Substitutions in a nanobody against a DUF6881 domain-containing protein

The target, from Melghirimyces algeriensis: MRYILCHWIQEDLDEPVKIYSEVDEEGHELRKVEVYRDGTADYATQEVAVGQAGLALILFPSIEEINMDSETVAEEISPAEFKNIWKKYVG

The starting nanobody (VHH): QVQLVESGGGLVQAGGSLRLSCAVSGRTVSDFSMGWFRQAPGKEREFVAGIDARRGSTYVADSAKGRFTISRDNAKNSVYLQMDSLKPEDTALYYCAAVGNIPTMFLKIQSLYEYWGQGTQVTVSS

In silico complex, binder last:
């Protein structure tokens, strides 16, 4: 199980600026939290989608693919960090 | 069975406008995030603009901001690229591409796209 934080470094669009994803070893996204610039968030699981969030229907891209330019920056995060974010926004 | 067919390319003078169309068959266009990519002679293929499946949010590459607009028409099962204030540097083969739901920030990642059209040529004369 991998946990990925994607930052979108842009100021023009009212889209999520952080996406926290729980991804299995095969690349399937299992849970996600999408955080907006104002600090509100949407989330999704395999069974539930809240707000504008939805699980990717494709295999999750590699950190290298996301990091090909400077507008999007991905990093691996700890299971504990993801758990804290999930508890904060989802419960 | 999913097919993408681009149209609307052609020869136009600098400062002019063109509207590219991408007709989707086999599935409903709203099932896809859609992107426009282009490849000029001797250059790598690059992202131009994209539209998100779920929200219909758009993301336009810096080279095209303020000049190009992507839109979707669900009734016609199509995506459009309106290109205004065209420059000779916009000369390229333009491709439409489709993928399932992905975040708007991933629209520029061409390796994610599952379906591709054959392209339509845009030539901008000086």
């Amino acid at each position: 199980m991998r946990y990925i934080l994607c930052h979108w470094i842009q100021e023009d669009l009212d889209e999520p600026v952080k996406i926290y994803s729980e991804v299995d070893e095969e690349g399937h996204e299992l849970r996600k939290v999408e955080v907006y610039r104002d600090g509100t968030a949407d989330y999704a699981t395999q069974e539930v989608a809240v707000g504008q969030a939805g699980l990717a229907l494709i295999l999750f891209p590699s950190i290298e693919e996301i990091n090909m330019d400077s507008e999007t920056v991905a990093e691996e995060i700890s299971p504990a960090e993801f758990k804290n974010i999930w508890k904060k926004y989802v419960g | 069975q999913v097919q993408l067919v681009e149209s609307g390319g052609g020869l136009v003078q600098a400062g002019g406008s063109l509207r590219l169309s991408c007709a989707v068959s086999g599935r409903t266009v709203s099932d896809f995030s859609m992107g426009w990519f282009r490849q000029a002679p001797g250059k790598e293929r690059e992202f131009v603009a994209g539209i998100d499946a779920r929200r219909g949010s758009t993301y336009v590459a810096d080279s095209a901001k303020g000049r190009f607009t992507i839109s979707r028409d669900n009734a016609k099962n199509s995506v459009y690229l309106q290109m205004d204030s065209l420059k000779p540097e916009d000369t390229a083969l333009y491709y439409c591409a489709a993928v399932g739901n992905i975040p708007t920030m991933f629209l520029k990642i061409q390796s994610l796209y599952e379906y591709w059209g054959q392209g339509t040529q845009v030539t901008v004369s000086s």

The site combines strand residues of the target (Cys6, Trp8, Ile19, Thr72), a loop stretch from Gln52 to Pro61, and helix residues Glu65 and Ile66. It also includes the acidic Asp12, Glu15, Asp69 and Glu71. The nanobody approaches mainly through CDR2 and CDR3. Numbering is sequential along each chain, not by an antibody scheme.

All structures here are predicted, and every binding outcome is computed from them rather than measured. Each round modifies the parent, the best design so far, and is compared with it.

Round 1 makes M105P in CDR3, where methionine rests against the target's Trp8, Ile19 and Thr72. For the M105P variant, the interface is predicted to bind worse, and the parent stays. Proline keeps Trp8 and Ile19 but misses Thr72, and the neighboring binder Thr104 loses its hold on the target's Glu15. A short, rigid ring probably cannot replace a flexible nonpolar chain here.

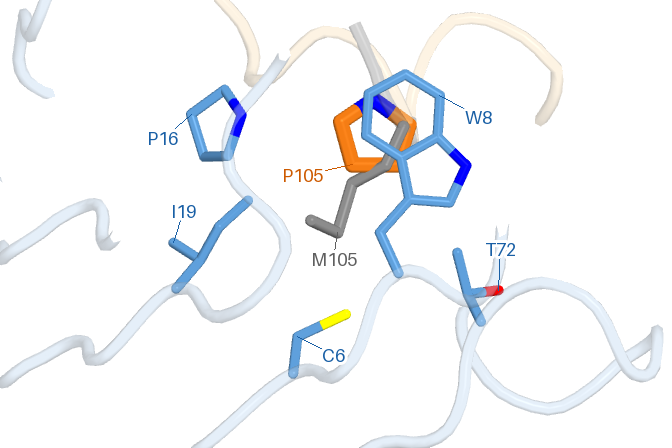
M105P beside the target's Trp8, Ile19 and Thr72, with the old side chain gray, the new one orange and target residues blue. Each close-up shows one of several predicted models, with close polar atoms joined by dashes; some don't hold up in repeat predictions, and the text doesn't count them.

Round 2 combines R55W, M105W and I109M. In CDR2, Arg55 forms a salt bridge with the target's Glu15 and touches its Gln52. In CDR3, Met105 covers the target's Trp8, Ile19 and Thr72, and Ile109 meets its Glu65 and Ile66. Under these substitutions, predicted binding is far worse, and the set is dropped. The nanobody can no longer be placed reliably on the target. Lost charge pairing or tryptophan's bulk could be responsible, but the effects cannot be separated.

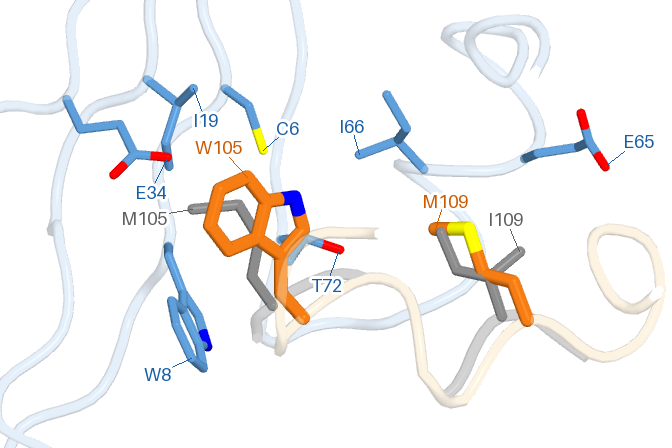
M105W and I109M, with the target's Trp8, Ile19, Glu65, Ile66 and Thr72.

Round 3 makes F106V. This CDR3 phenylalanine nestles among the target's Cys6, Phe60, Pro61 and Ile66. If F106V is engineered into the binder, the target is expected to find it a far looser partner, so phenylalanine stays. No dependable binding arrangement emerges. Valine is presumably too small to fill a nonpolar pocket that anchors the loop.

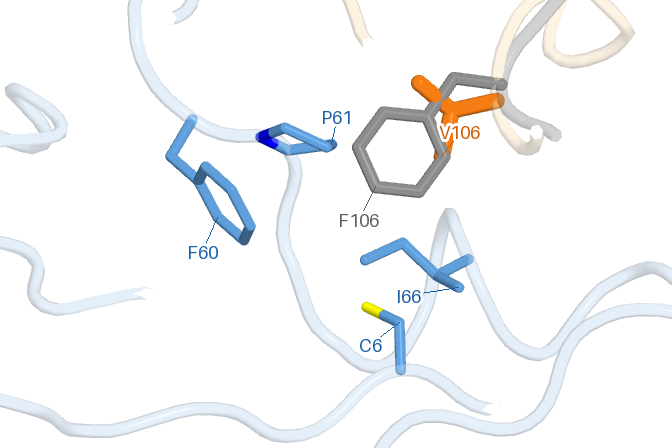
F106V amid the target's Cys6, Phe60, Pro61 and Ile66.

Round 4 makes P103R, replacing a CDR3 proline that touches the target's Ile19. P103R is predicted to disfavor complex formation and is not kept. Arginine forms salt bridges with the target's Glu15 and Glu34 and contacts its Pro16 and Ile19, so the contacts alone do not explain the decline. One possibility is that a long, positive side chain is costly to accommodate near the target's Lys32.

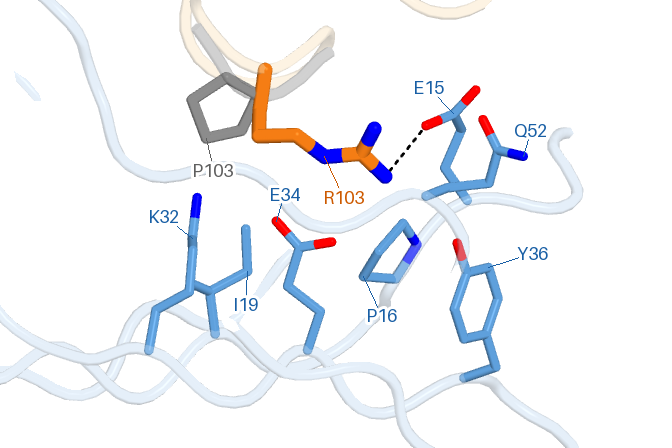
P103R with the target's Glu15, Pro16, Ile19, Lys32 and Glu34.

Round 5 makes S57T in CDR2, where serine hydrogen-bonds to the target's Glu15. All told, the S57T variant binds about the same in the model, and the parent stands. Threonine preserves the bond and adds some packing against Glu15, while binder Lys108 loses its hydrogen bond to the target's Thr72. Either small hydroxyl side chain seems adequate.

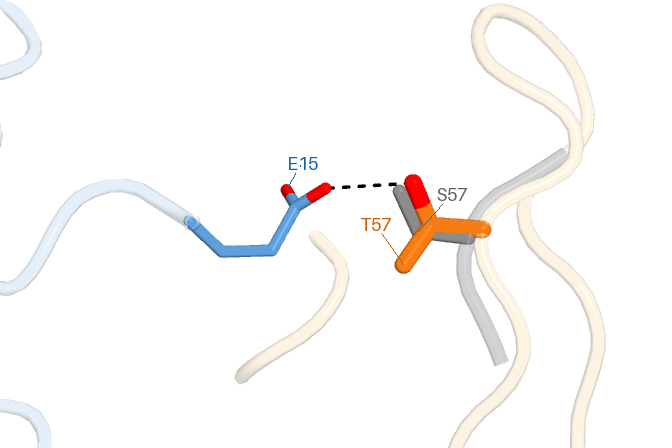
S57T next to the target's Glu15.

Round 6 combines Y59W, N101V and F106L. CDR2's Tyr59 leans on the target's Trp8 and hydrogen-bonds to its Glu71. CDR3's Asn101 only grazes the target loop from Gly54 to Leu57, and Phe106 fills its pocket. For this variant, the modelled interface binds worse, and nothing carries forward. Tryptophan touches the target's Trp8, Leu13 and Glu71, and valine lies against its Leu57 with a backbone hydrogen bond. Leucine, however, loses the target's Cys6 and Phe60. An underfilled pocket may outweigh the gains, though this round cannot isolate it.

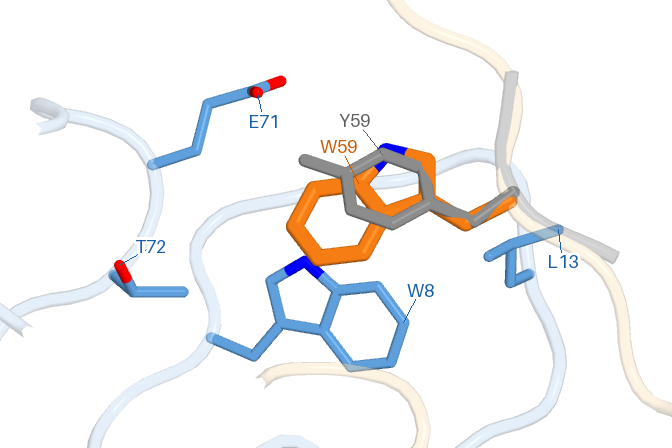
Y59W with the target's Trp8, Leu13 and Glu71.

Round 7 makes Y59H, replacing the tyrosine that contacts the target's Trp8 and Glu71. Under Y59H, predicted binding is essentially unaffected, and the parent is retained. Histidine stays against Trp8 without bonding to Glu71, which suggests that this hydrogen bond contributes little.

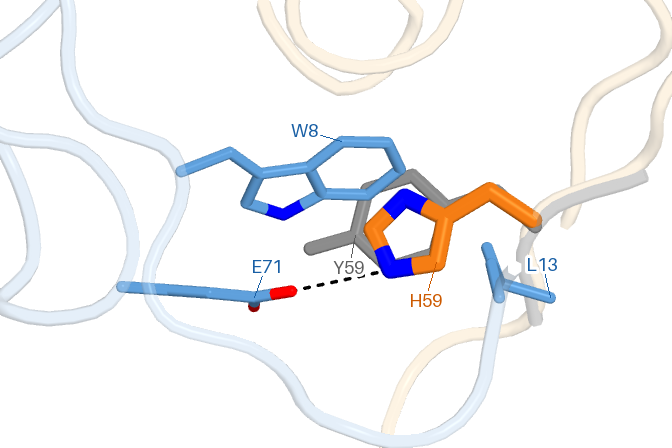
Y59H near the target's Trp8, Leu13 and Glu71.

Round 8 combines Y59S, F106L and L112Q. Besides the Tyr59 and Phe106 contacts already described, this involves CDR3's Leu112, which lies on the target's Ile58 and Pro61. With these substitutions engineered in, the target is predicted to find the binder a looser partner, and they are set aside. Glutamine keeps leucine's contacts and hydrogen-bonds to the backbone of the target's Leu59. Serine makes no lasting contact, and the new Leu106 only brushes the target's Ile66. Thinner nonpolar packing at both positions is a plausible cause.

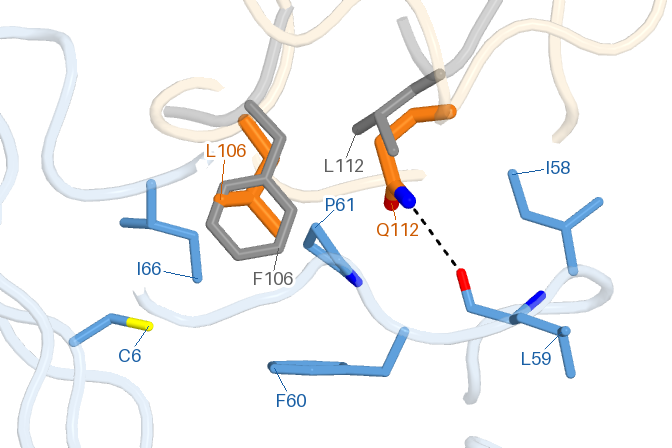
L112Q and F106L, with the target's Cys6, Ile58, Leu59, Phe60, Pro61 and Ile66.

Round 9 makes N101I, where asparagine skims the target's Gly54 to Leu57. N101I likely leaves complex formation about the same, by prediction, and is not adopted. Isoleucine settles against the target's Gly54, but glycine offers little surface to bury, which may be why the gain is negligible.

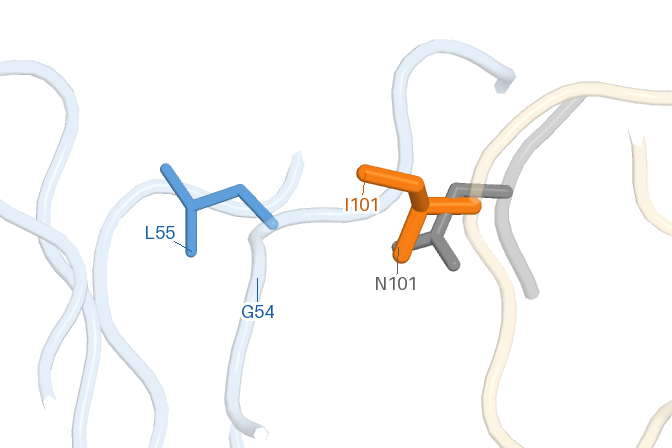
N101I by the target's Gly54 and Leu55.

Round 10 combines F32Y, S57T and P103D. CDR1's Phe32 has no consistent target contact, Ser57 bonds to the target's Glu15, and Pro103 touches its Ile19. All told, this variant is computed to bind no differently, so the parent continues. Tyrosine stays off the target and threonine keeps the Glu15 bond. Aspartate retains Ile19 and forms a salt bridge with the target's Lys32, but sits near its like-charged Glu29 and Glu34. Binder Thr104 lets go of the target's Glu15, and binder Lys108 loses its bond to Thr72. Gains and losses may cancel.

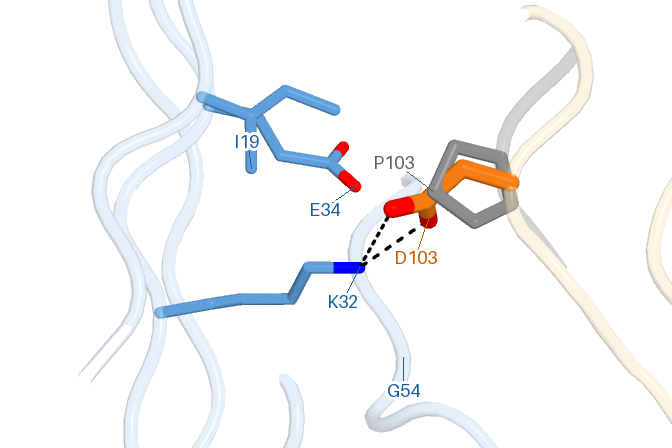
P103D with the target's Ile19, Lys32 and Glu34.

Round 11 makes K108L. This CDR3 lysine forms a salt bridge with the target's Asp69 and both touches and hydrogen-bonds to its Thr72. For the K108L variant, the interface is expected to bind worse, and lysine is kept. Leucine reaches both residues but makes neither polar interaction. This acidic edge of the site probably wants a positive charge.

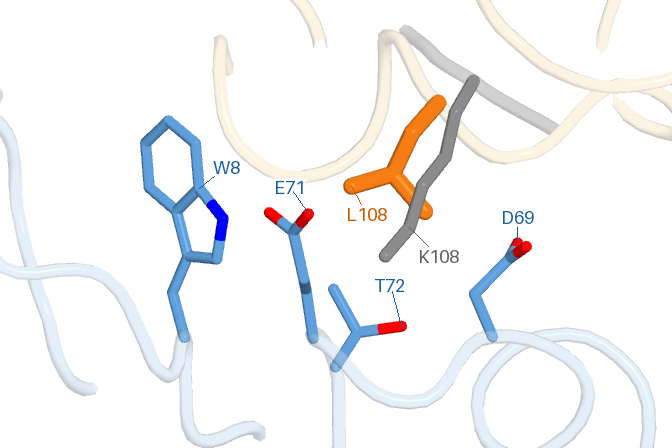
K108L with the target's Asp69, Glu71 and Thr72.

Round 12 combines F32Y, V99A and L112I. Phe32 is off the interface, CDR3's Val99 touches the target's Ile58, and Leu112 covers its Ile58 and Pro61. Under these substitutions, predicted binding is better, and the variant becomes the parent. Tyrosine still makes no steady contact, alanine hardly reaches Ile58, and isoleucine rests on Pro61. Binder Lys108 also leaves the target's Thr72. These contacts do not explain the gain. CDR3 may sit more comfortably, but no single substitution can be credited.

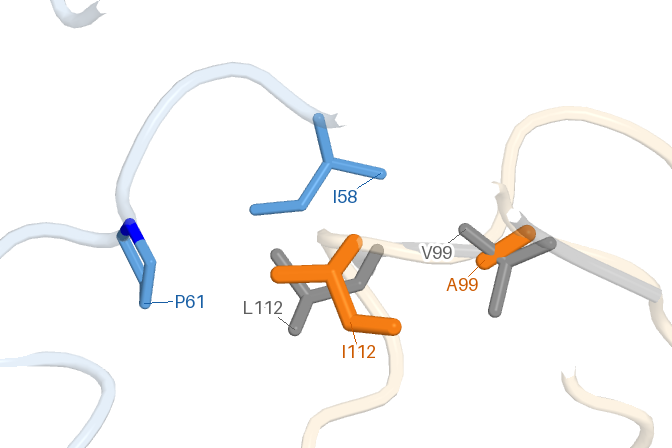
L112I and V99A beside the target's Ile58 and Pro61.

Round 13 makes P103D alone in the new parent, where proline still touches the target's Ile19. If P103D is engineered into this binder, the target is predicted to find it a tighter partner, and it carries forward. Aspartate again keeps Ile19 and pairs with the target's Lys32, despite the nearby Glu29 and Glu34. Binder Ile102 and Met105 gain the target's Pro61 and Thr72, respectively, while binder Asn101 and Thr104 lose hydrogen bonds. Pairing with Lys32 may explain why aspartate fares better than arginine. The neutral round 10 suggests that its benefit depends on the accompanying residues.

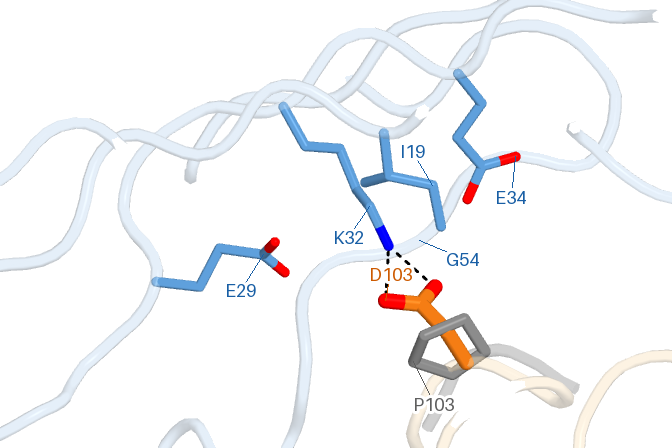
P103D among the target's Ile19, Glu29, Lys32 and Glu34.

Round 14 makes F106L alone, at the position contacting the target's Cys6, Phe60, Pro61 and Ile66. F106L is computed to disfavor complex formation, and the parent stays. Leucine misses Cys6, and binder Ile102 slips off the target's Pro61. New contacts from binder Arg55 and Asn101 do not compensate. With valine far worse and leucine worse in the predictions, the pocket seems to need phenylalanine's size and flat ring.

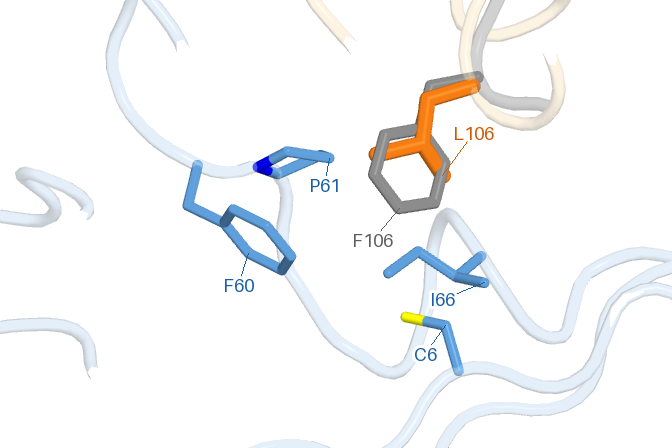
F106L amid the target's Cys6, Phe60, Pro61 and Ile66.

Round 15 makes M105R. Methionine now touches the target's Cys6, Trp8, Ile19 and Thr72. All told, the M105R variant is predicted to bind more weakly and is dropped. Arginine keeps only Trp8 and Ile19 and brings its charge near the target's Lys32. Binder Asp103 and Phe106 lose packing, and binder Arg55 loses a hydrogen bond to the target's Tyr36. Repulsion and a charge on a nonpolar surface are the likely costs.

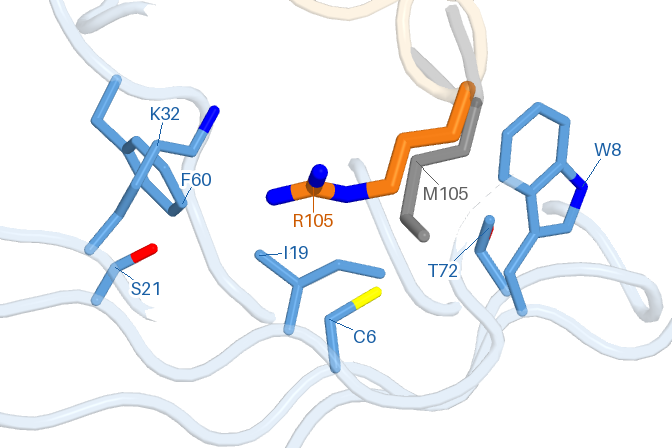
M105R with the target's Cys6, Trp8, Ile19, Lys32 and Thr72.

Round 16 makes Y59I. Tyrosine lies against the target's Trp8 and Glu71 and hydrogen-bonds to the latter. For the Y59I variant, the modelled interface binds better, making it the new parent. Isoleucine touches only Trp8. Binder Arg55 gains packing against the target's Glu15 and Pro16 and a bond to its Gln52 backbone, while binder Lys108 gives up Thr72. As with histidine, the Glu71 bond appears dispensable. A compact nonpolar side chain may let CDR2 settle closer while still covering Trp8, which serine failed to do.

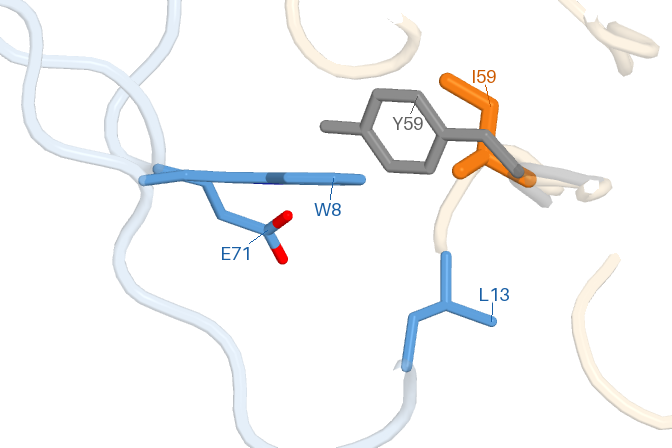
Y59I near the target's Trp8, Leu13 and Glu71.

Round 17 makes I109S, where isoleucine spans the target's Pro61, Glu65 and Ile66. Under I109S, binding is expected to be worse, so isoleucine remains. Serine holds no persistent contact, probably because it is too short and polar to cover this face of the helix.

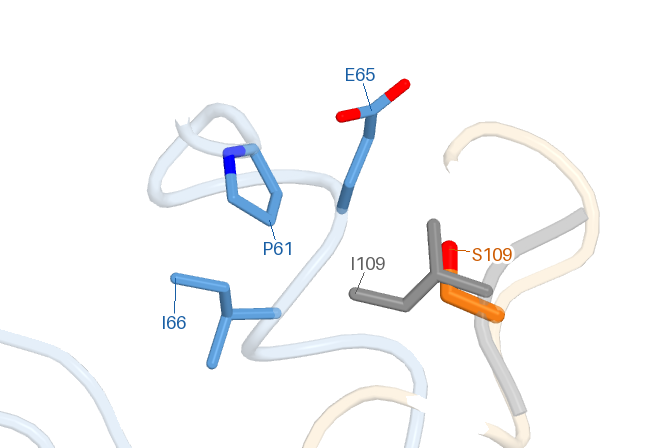
I109S with the target's Pro61, Glu65 and Ile66.

Round 18 makes A99K, where alanine only just reaches the target's Ile58. If A99K is engineered in, the target is predicted to find the binder a largely unchanged partner, and the parent is kept. Lysine also merely grazes Ile58, and small contact shifts elsewhere bring no net benefit. The position seems peripheral enough to tolerate a long, charged chain.

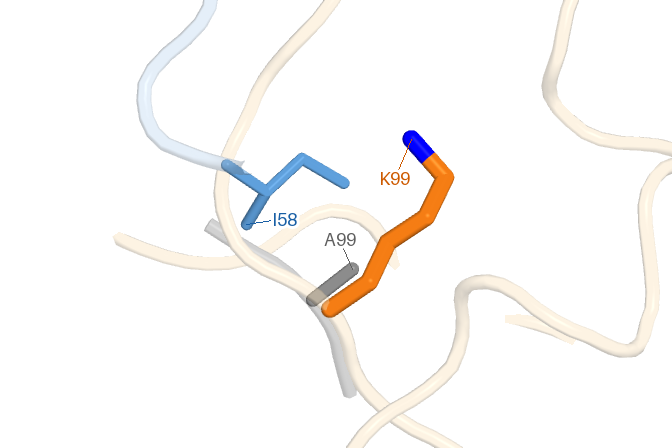
A99K beside the target's Ile58.

The best design is the round 16 variant, carrying F32Y, Y59I, V99A, P103D and L112I. It is predicted to bind far better than the starting nanobody, with a confidently modelled interface.

Its sequence: QVQLVESGGGLVQAGGSLRLSCAVSGRTVSDYSMGWFRQAPGKEREFVAGIDARRGSTIVADSAKGRFTISRDNAKNSVYLQMDSLKPEDTALYYCAAAGNIDTMFLKIQSIYEYWGQGTQVTVSS

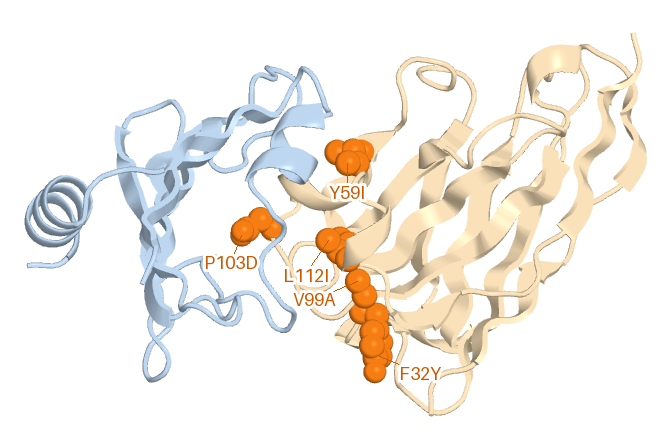
The final complex, with the target pale blue, the binder pale orange and side chains that differ from the start as orange spheres.

Against this target, the predictions favor a nonpolar core supplied by CDR3. Binder Phe106 fills the pocket of the target's Cys6, Phe60, Pro61 and Ile66. Binder Met105 lays a flexible, uncharged chain across the target's Trp8, Ile19 and Thr72, and binder Ile109 covers the helix. In CDR2, a compact hydrophobe at position 59 suits the target's Trp8.

Around that core, they favor matched polar partners: binder Lys108 for the target's Asp69 and Glu71, binder Asp103 for its Lys32 (in this background), and a small hydroxyl at binder position 57 for its Glu15. Binder Arg55 pairs with the target's Glu15 and Glu34, though it is never changed alone. Binder positions 99 and 101 look tolerant. The predictions disfavor smaller side chains at binder positions 106 and 109, proline at 105, arginine at 103 or 105, and loss of the charge at 108. Extra contacts alone do not ensure better predicted binding.